Side-chain replacements in a nanobody against acylphosphatase

The target is acylphosphatase from Roseobacteraceae.

Target sequence: MKARVTGRVQGVAFRAWTRSRADRLGLSGWVCNEDNGSVSALFDGQKGAVLAMIDELWEGPGAASVLDVQTEMVPHDDALSGFYIRY

Starting nanobody, numbered sequentially along the chain: QVQLVESGGGLVQAGGSLRLSCAASGITVSDYAMGWYRQAPGKERELVAGILSYSGRTYYADSVKGRFTISRDNAKNTVYLQMNSLKPEDTAVYYCAAKSVLDGGKTYWGQGTQVTVSS

Structure prediction before any mutation:
Amino acid sequence: MKARVTGRVQGVAFRAWTRSRADRLGLSGWVCNEDNGSVSALFDGQKGAVLAMIDELWEGPGAASVLDVQTEMVPHDDALSGFYIRY
Amino acid sequence: QVQLVESGGGLVQAGGSLRLSCAASGITVSDYAMGWYRQAPGKERELVAGILSYSGRTYYADSVKGRFTISRDNAKNTVYLQMNSLKPEDTAVYYCAAKSVLDGGKTYWGQGTQVTVSS
Repeated sequence: MKARVTGRVQGVAFRAWTRSRADRLGLSGWVCNEDNGSVSALFDGQKGAVLAMIDELWEGPGAASVLDVQTEMVPHDDALSGFYIRY
Repeated sequence: QVQLVESGGGLVQAGGSLRLSCAASGITVSDYAMGWYRQAPGKERELVAGILSYSGRTYYADSVKGRFTISRDNAKNTVYLQMNSLKPEDTAVYYCAAKSVLDGGKTYWGQGTQVTVSS
């Protein structure tokens, strides 16, 4: 599943926080800052773990203020391994 | 049709307490990530508190941590924000929000309730 997170979400350790939570949930994928100030991510793994991760994005780290999380279903990719911060 | 109706706002002196209510219809609050946001004039809308749908875990903006408490009453389909030790900086319009994890991330907003904290 792809997600786009808007609000005060860059410069607040959002990507590191996302990686830590995704690792704990056993998810593969990536998280990336976008030029427009949003954060984008891809989460691949067990359906329940993906839904729990989307739920967690609404919290964010303590310095973040998340206004919106938009999601899109994408095909599973068996080639994805681990969770990375993408620059 | 989804409706979120905030109540409990008003004028209160600094150091006082106030409890906001968000009565929901058209959704079940336990199925949504529920949150309180606030917006002061000339400022961006900011997160105050939230409660996650799946875990039920609560979270708070650093500026309100230890003073505000979010809670959920599923039987009344209502979310509360208990605000203690209020400061003039807490003056804002407070909005209830319902955030779906299942329908493309749509956010439903209430109309807002004014909270004014006088010194």

All structures and binding effects described here are computed predictions, and none has been measured.

The first mutant carries R57Y in the nanobody's CDR2. In the starting design, R57 forms salt bridges with E56 and E59 on a target helix and lies near the like-charged target residue R21. The replacement is predicted to be severely damaging, and the mutant cannot be placed reliably on the target. Tyrosine has no charge to pair with the glutamates, which probably costs more than is gained by ending the repulsion from R21. The starting sequence remains the working design, the best so far, on which each mutant is built.

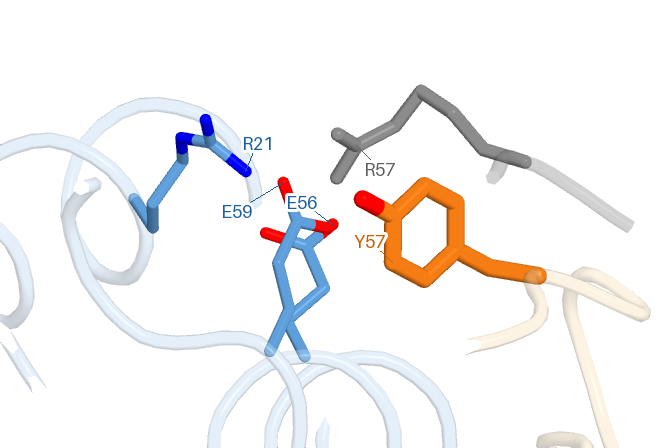
R57Y is shown with target R21, E56 and E59, with the old side chain in gray, the new one in orange and target residues in blue. Dashes in these pictures mark polar contacts in a single prediction; the description keeps to bonds found in a majority of the models.

The next mutant combines V29I in CDR1, Y54F in CDR2 and D103I in CDR3. Neither V29 nor D103 has a lasting contact with the target, while Y54 rests against target L51 and D55 and hydrogen bonds to D55 through its backbone. This mutant is a much better predicted binder, and all three replacements enter the working design.

I29 still makes no steady contact. F54 keeps the tyrosine's contacts and adds target A52, and I103 settles against target M1, V50, L51, T71, E72 and M73. The nanobody's L102 gains a backbone hydrogen bond to target T71, while its L52 loses contact with target E56, and its S53 and T107 each give up a hydrogen bond, to D55 and D68 respectively. Covering a largely nonpolar patch with isoleucine is a plausible source of the gain, but this mutant cannot separate the three effects.

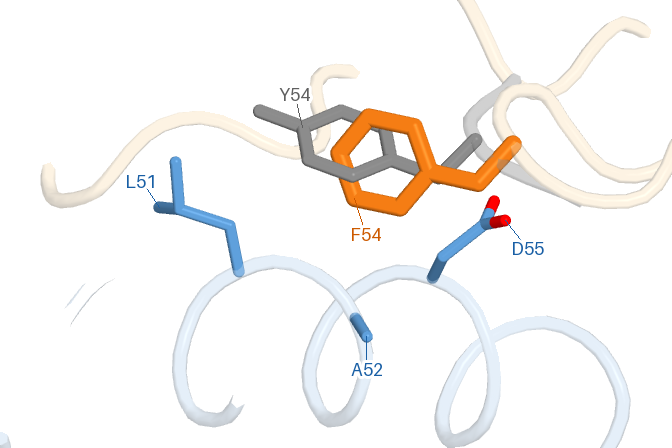
Y54F is shown with target L51, A52 and D55.

S53T in CDR2 is then tried with K99E and V101L in CDR3. The backbone of S53 hydrogen bonds to target D55, K99 lies against target W58, and V101 touches D55. The combination is predicted to be highly damaging, and no dependable model of the complex emerges. Reversing the charge at position 99, beside a tryptophan on an acidic helix, is a likely problem, although either of the other replacements could contribute. None is kept.

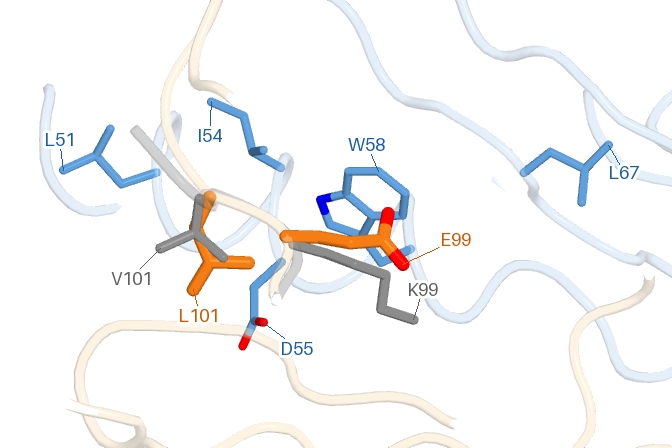
V101L and K99E are overlaid on the earlier design's pose, with target L51, I54, D55, W58 and L67.

Another mutant brings together L52R and Y59R in CDR2 with I103V. L52 contacts target D55, Y59 lies against target W58 and E59 and hydrogen bonds to the W58 backbone, and I103 covers the patch around target L51 and M73. The result is a far poorer predicted binder with no well-defined position on the target. Arginines might seem suited to an acidic surface, but here they arrive with the loss of an aromatic ring and a shorter side chain on the nonpolar patch. The cause cannot be assigned, and the working design stands.

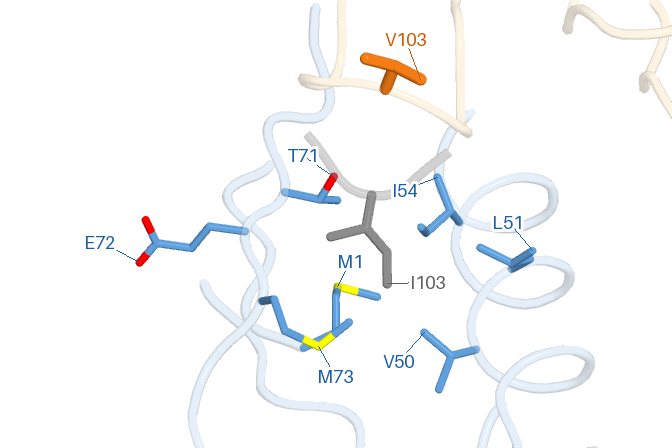
I103V is overlaid on the earlier design's pose, with target M1, V50, L51, I54, T71, E72 and M73.

I103V is next paired with L52F and L102F. In the working design, I103 sits on its patch, L52 touches target D55, and the backbone of L102 bonds to target T71. These replacements are predicted to be very damaging together, leaving the binding mode uncertain, and they are dropped. The rings may be too bulky or the valine too small. Although I103V is shared with the previous mutant, neither tests it alone.

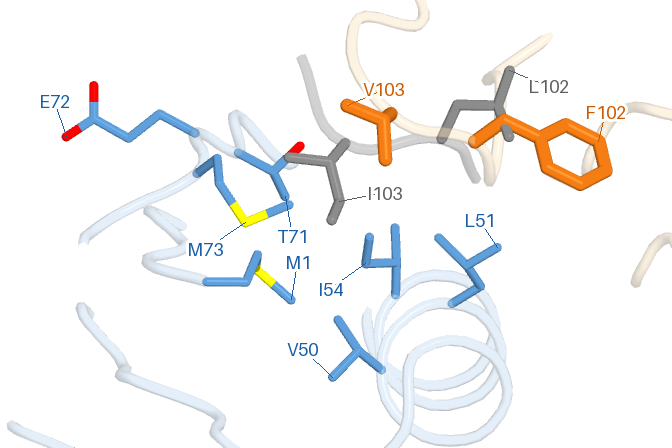
I103V and L102F are overlaid on the earlier design's pose, with target M1, V50, L51, I54, T71, E72 and M73.

The single replacement K99Y changes the CDR3 lysine that lies against target W58. It is predicted to be strongly damaging and is not retained. Y99 still touches the tryptophan, but the nanobody loses the contact of A33 with W58 and the backbone hydrogen bonds from S100 to W58 and from L102 to target T71. A rigid, neutral ring seems to unsettle the loop in a way that the flexible, charged lysine does not.

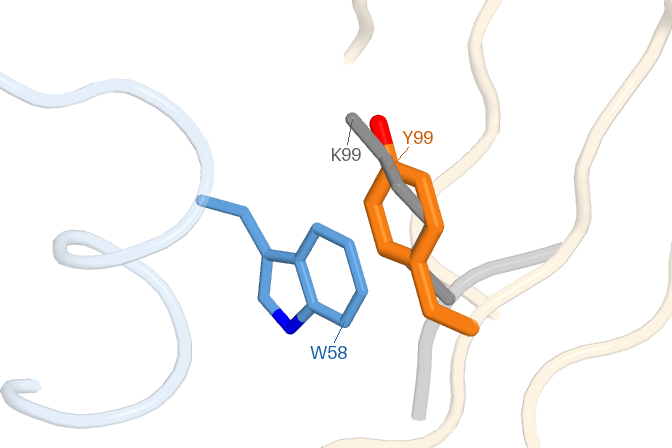
K99Y is shown with target W58.

K99Q puts glutamine in place of the same lysine beside target W58. This gives a much poorer predicted binder, for which no trustworthy complex is obtained, so lysine stays. Glutamine is flexible and has no ring, so bulk alone is unlikely to explain this position's behavior. Both neutral replacements remove a positive charge, which could interact favorably with the tryptophan ring and the acidic helix.

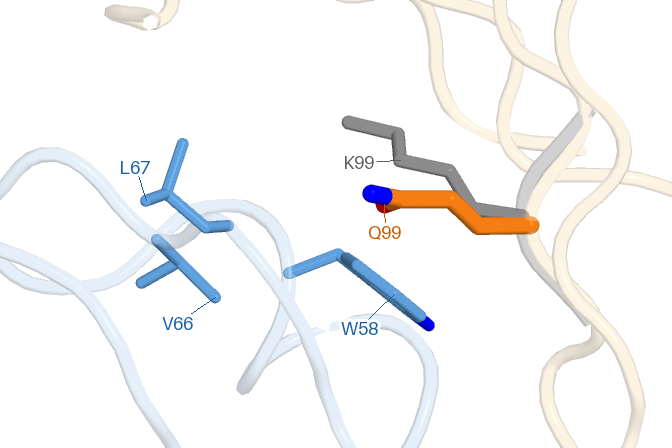
K99Q is overlaid on the earlier design's pose, with target W58, V66 and L67.

With K99R, arginine takes over from the lysine that contacts target W58. The replacement is predicted to be advantageous and joins the working design. R99 remains against W58, while the nanobody's L47 and Y59 lose their packing against target S65 and W58, respectively. The contacts alone do not explain the gain. Arginine does preserve the charge that tyrosine, glutamine and glutamate lack, and its flat guanidinium group may suit the tryptophan ring better than lysine's amine.

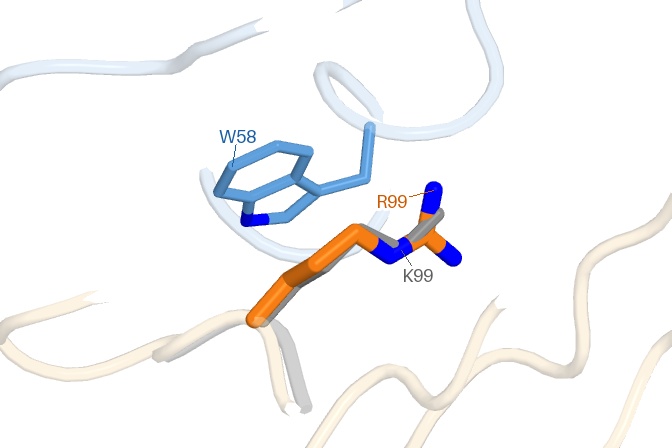
K99R is shown with target W58.

The following mutant contains R57L, L102V and I103R. R57 lies against target E59 and forms a salt bridge with it, L102 bonds through its backbone to target T71, and I103 occupies the nonpolar patch. Predicted binding is far poorer, with no convincing placement of the nanobody, and the set is discarded. It removes a charge facing an acid and puts one onto a hydrophobic surface. Either could be costly, and a contribution from the branched valine cannot be excluded.

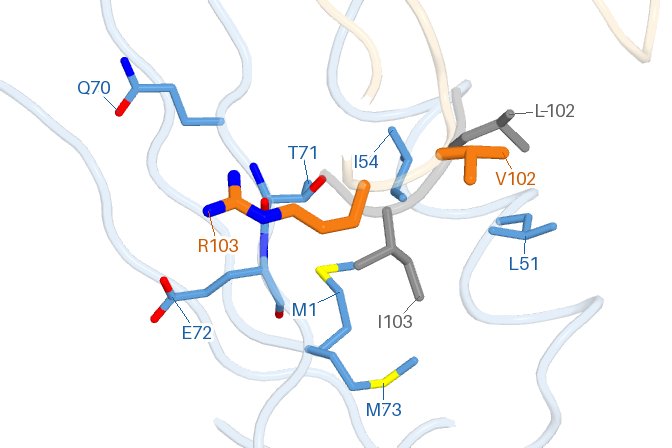
I103R and L102V are overlaid on the earlier design's pose, with target M1, L51, I54, Q70, T71, E72 and M73.

L102P alters the CDR3 residue whose backbone hydrogen bonds to T71 on a target strand. The mutant is a poorer predicted binder, so leucine is retained. P102 only grazes target L51 and T71, and the hydrogen bond is gone, although the neighboring V101 picks up a contact with L51. Proline restricts the backbone and has no amide hydrogen, so it probably disturbs how the loop meets the strand.

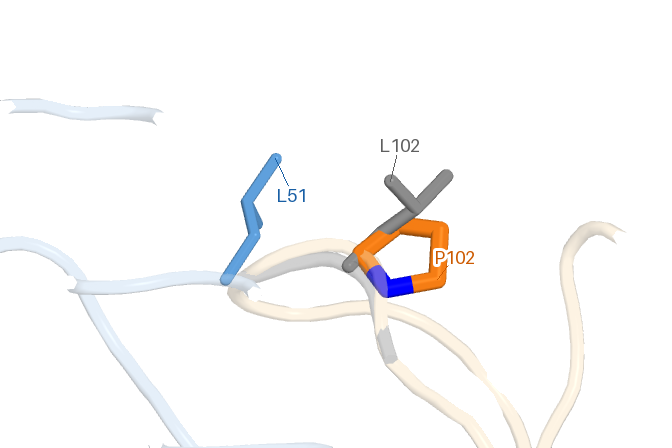
L102P is shown with target L51.

L52F is now tested alone, replacing a leucine that rests against target D55 and E59. It is predicted to be severely damaging, and the complex can no longer be modelled with confidence. A broad nonpolar ring may crowd these acids while offering nothing to their charges. This replacement could be enough to account for the earlier result with L52F, L102F and I103V, although that does not clear the other two. The working design is unchanged.

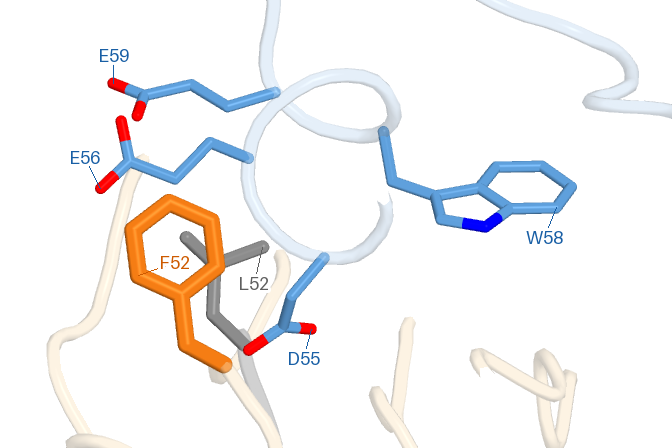
L52F is shown with target D55, E56, W58 and E59.

I103D restores the original aspartate where isoleucine contacts target M1, V50, L51, T71, E72 and M73. The reversal is predicted to be damaging and is not adopted. D103 still touches M1 and M73 and hydrogen bonds to the M73 backbone, but it leaves the rest of the patch. The nanobody's G104 also loses a backbone-to-backbone hydrogen bond with T71. This isolates a benefit of isoleucine, which probably both covers the nonpolar surface and helps hold the loop against the strand.

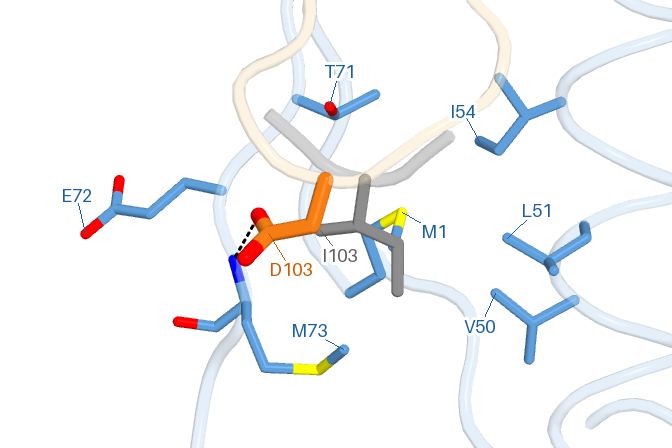
I103D is shown with target M1, V50, L51, I54, T71, E72 and M73.

Three CDR3 replacements, R99L, L102F and G104A, are then combined. R99 lies against target W58, and the backbones of L102 and G104 hydrogen bond to target T71. The mutant is a far poorer predicted binder without a reliable binding mode, and it is set aside. Losing the charge at position 99 fits the earlier pattern, but the added ring or the loss of glycine's backbone freedom may also matter.

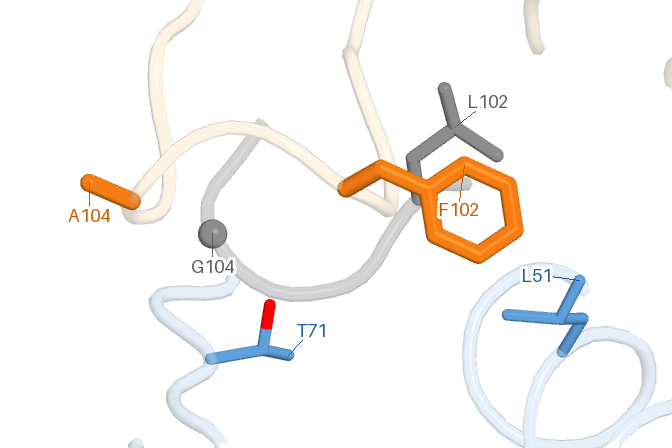
L102F and G104A are overlaid on the earlier design's pose, with target L51 and T71.

R57K exchanges the arginine that touches and pairs with target E59 for lysine. This is predicted to be tolerated, with essentially no change in binding, and the working design keeps arginine. K57 preserves both the packing and the salt bridge, though it sits near the like-charged target R21. Set beside R57Y, this suggests that positive charge matters more here than the exact group carrying it.

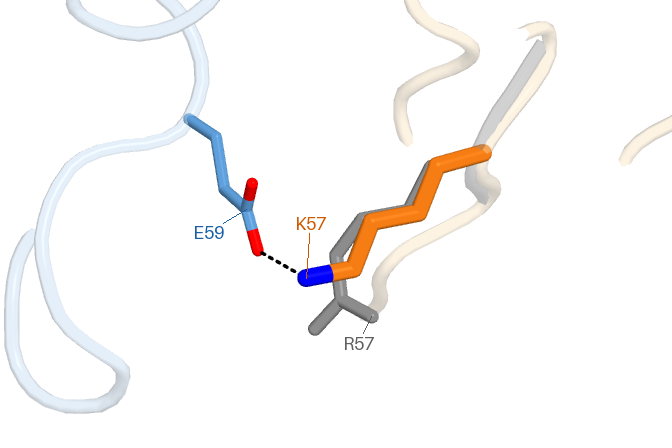
R57K is shown with target E59.

L52K places lysine at the CDR2 position where leucine contacts target D55 and E59. The mutant is a better predicted binder and becomes the working design. K52 keeps those contacts, hydrogen bonds to the D55 backbone and forms salt bridges with target E56 and E59, though it also approaches target R21. Elsewhere in the nanobody, framework R45 gains a contact with target L67, while A33 and Y59 lose their contact and hydrogen bond, respectively, with target W58. Lysine's slender chain probably packs much as leucine does while delivering a charge that phenylalanine cannot. Arginine at this position appears only in a combination, so its own effect is unknown.

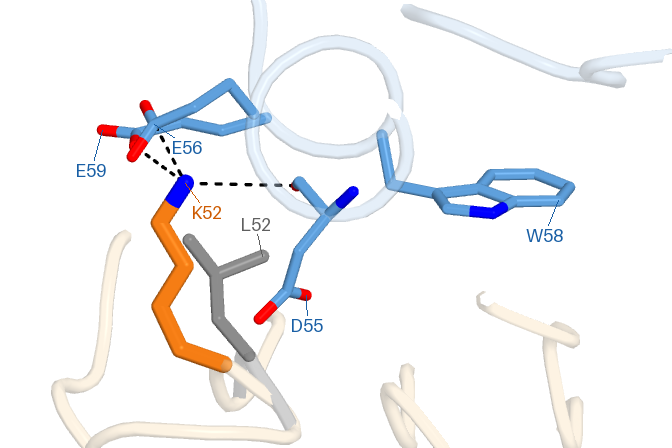
L52K is shown with target D55, E56, W58 and E59.

V101L lengthens the CDR3 side chain that touches target D55. The replacement is predicted to be damaging, so valine stays. L101 contacts both D55 and target I54, and the nanobody's K52 is no longer close to target R21. These changes look favorable and do not explain the result, although the compact valine may simply fit the loop better.

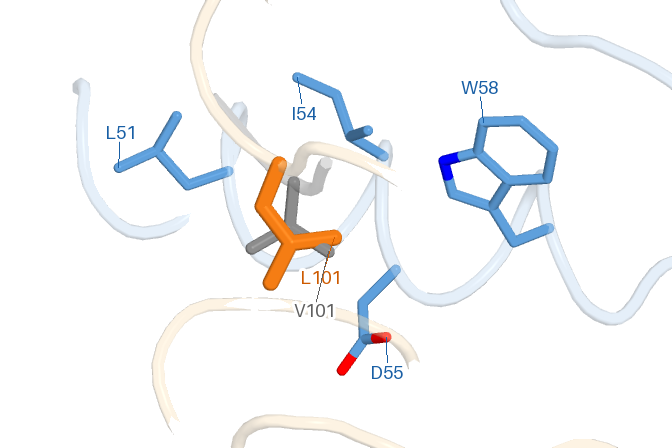
V101L is shown with target L51, I54, D55 and W58.

S53R replaces the CDR2 serine whose backbone hydrogen bonds to target D55. It is predicted to be advantageous and is carried into the working design. R53 keeps the backbone bond and forms no salt bridge of its own. The nanobody's V101 gains a contact with target I54, and neither K52 nor R57 now lies close to target R21. The benefit may come from these shifts or from more positive charge near the acidic helix, but no new contact of the arginine accounts for it.

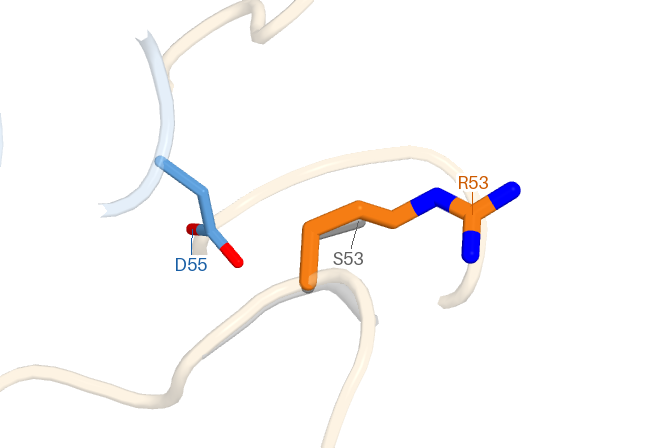
S53R is shown with target D55.

The best design overall carries V29I, L52K, S53R, Y54F, K99R and D103I. It is a much better predicted binder than the starting nanobody, and its interface is modelled with confidence.

Final sequence: QVQLVESGGGLVQAGGSLRLSCAASGITISDYAMGWYRQAPGKERELVAGIKRFSGRTYYADSVKGRFTISRDNAKNTVYLQMNSLKPEDTAVYYCAARSVLIGGKTYWGQGTQVTVSS

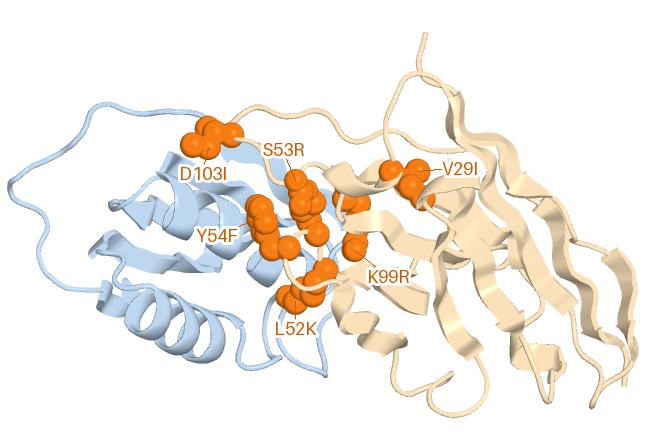
The whole final complex is shown with the target in pale blue, the nanobody in pale orange and the side chains that differ from the start as orange spheres.

Against this target, the predictions favor positive charge in CDR2 facing the acidic helix that bears D55, E56 and E59: lysine at nanobody position 52, arginine at 53, and arginine or lysine at 57. They also favor a long, positively charged side chain at 99 against target W58, with arginine ahead of lysine. Nonpolar side chains suit the region around target L51, with isoleucine at 103 reaching toward M1 and M73, and phenylalanine at 54 fitting alongside, though it is never tested alone.

The favored design keeps valine at 101 and the backbone hydrogen bonds from L102 and G104 to target T71. Its framework residues Y37, R45 and L47, which no mutant changes, meet the target from S65 to L67. The predictions argue against phenylalanine at 52, tyrosine at 57, neutral residues such as tyrosine or glutamine at 99, leucine at 101, proline at 102 and aspartate at 103.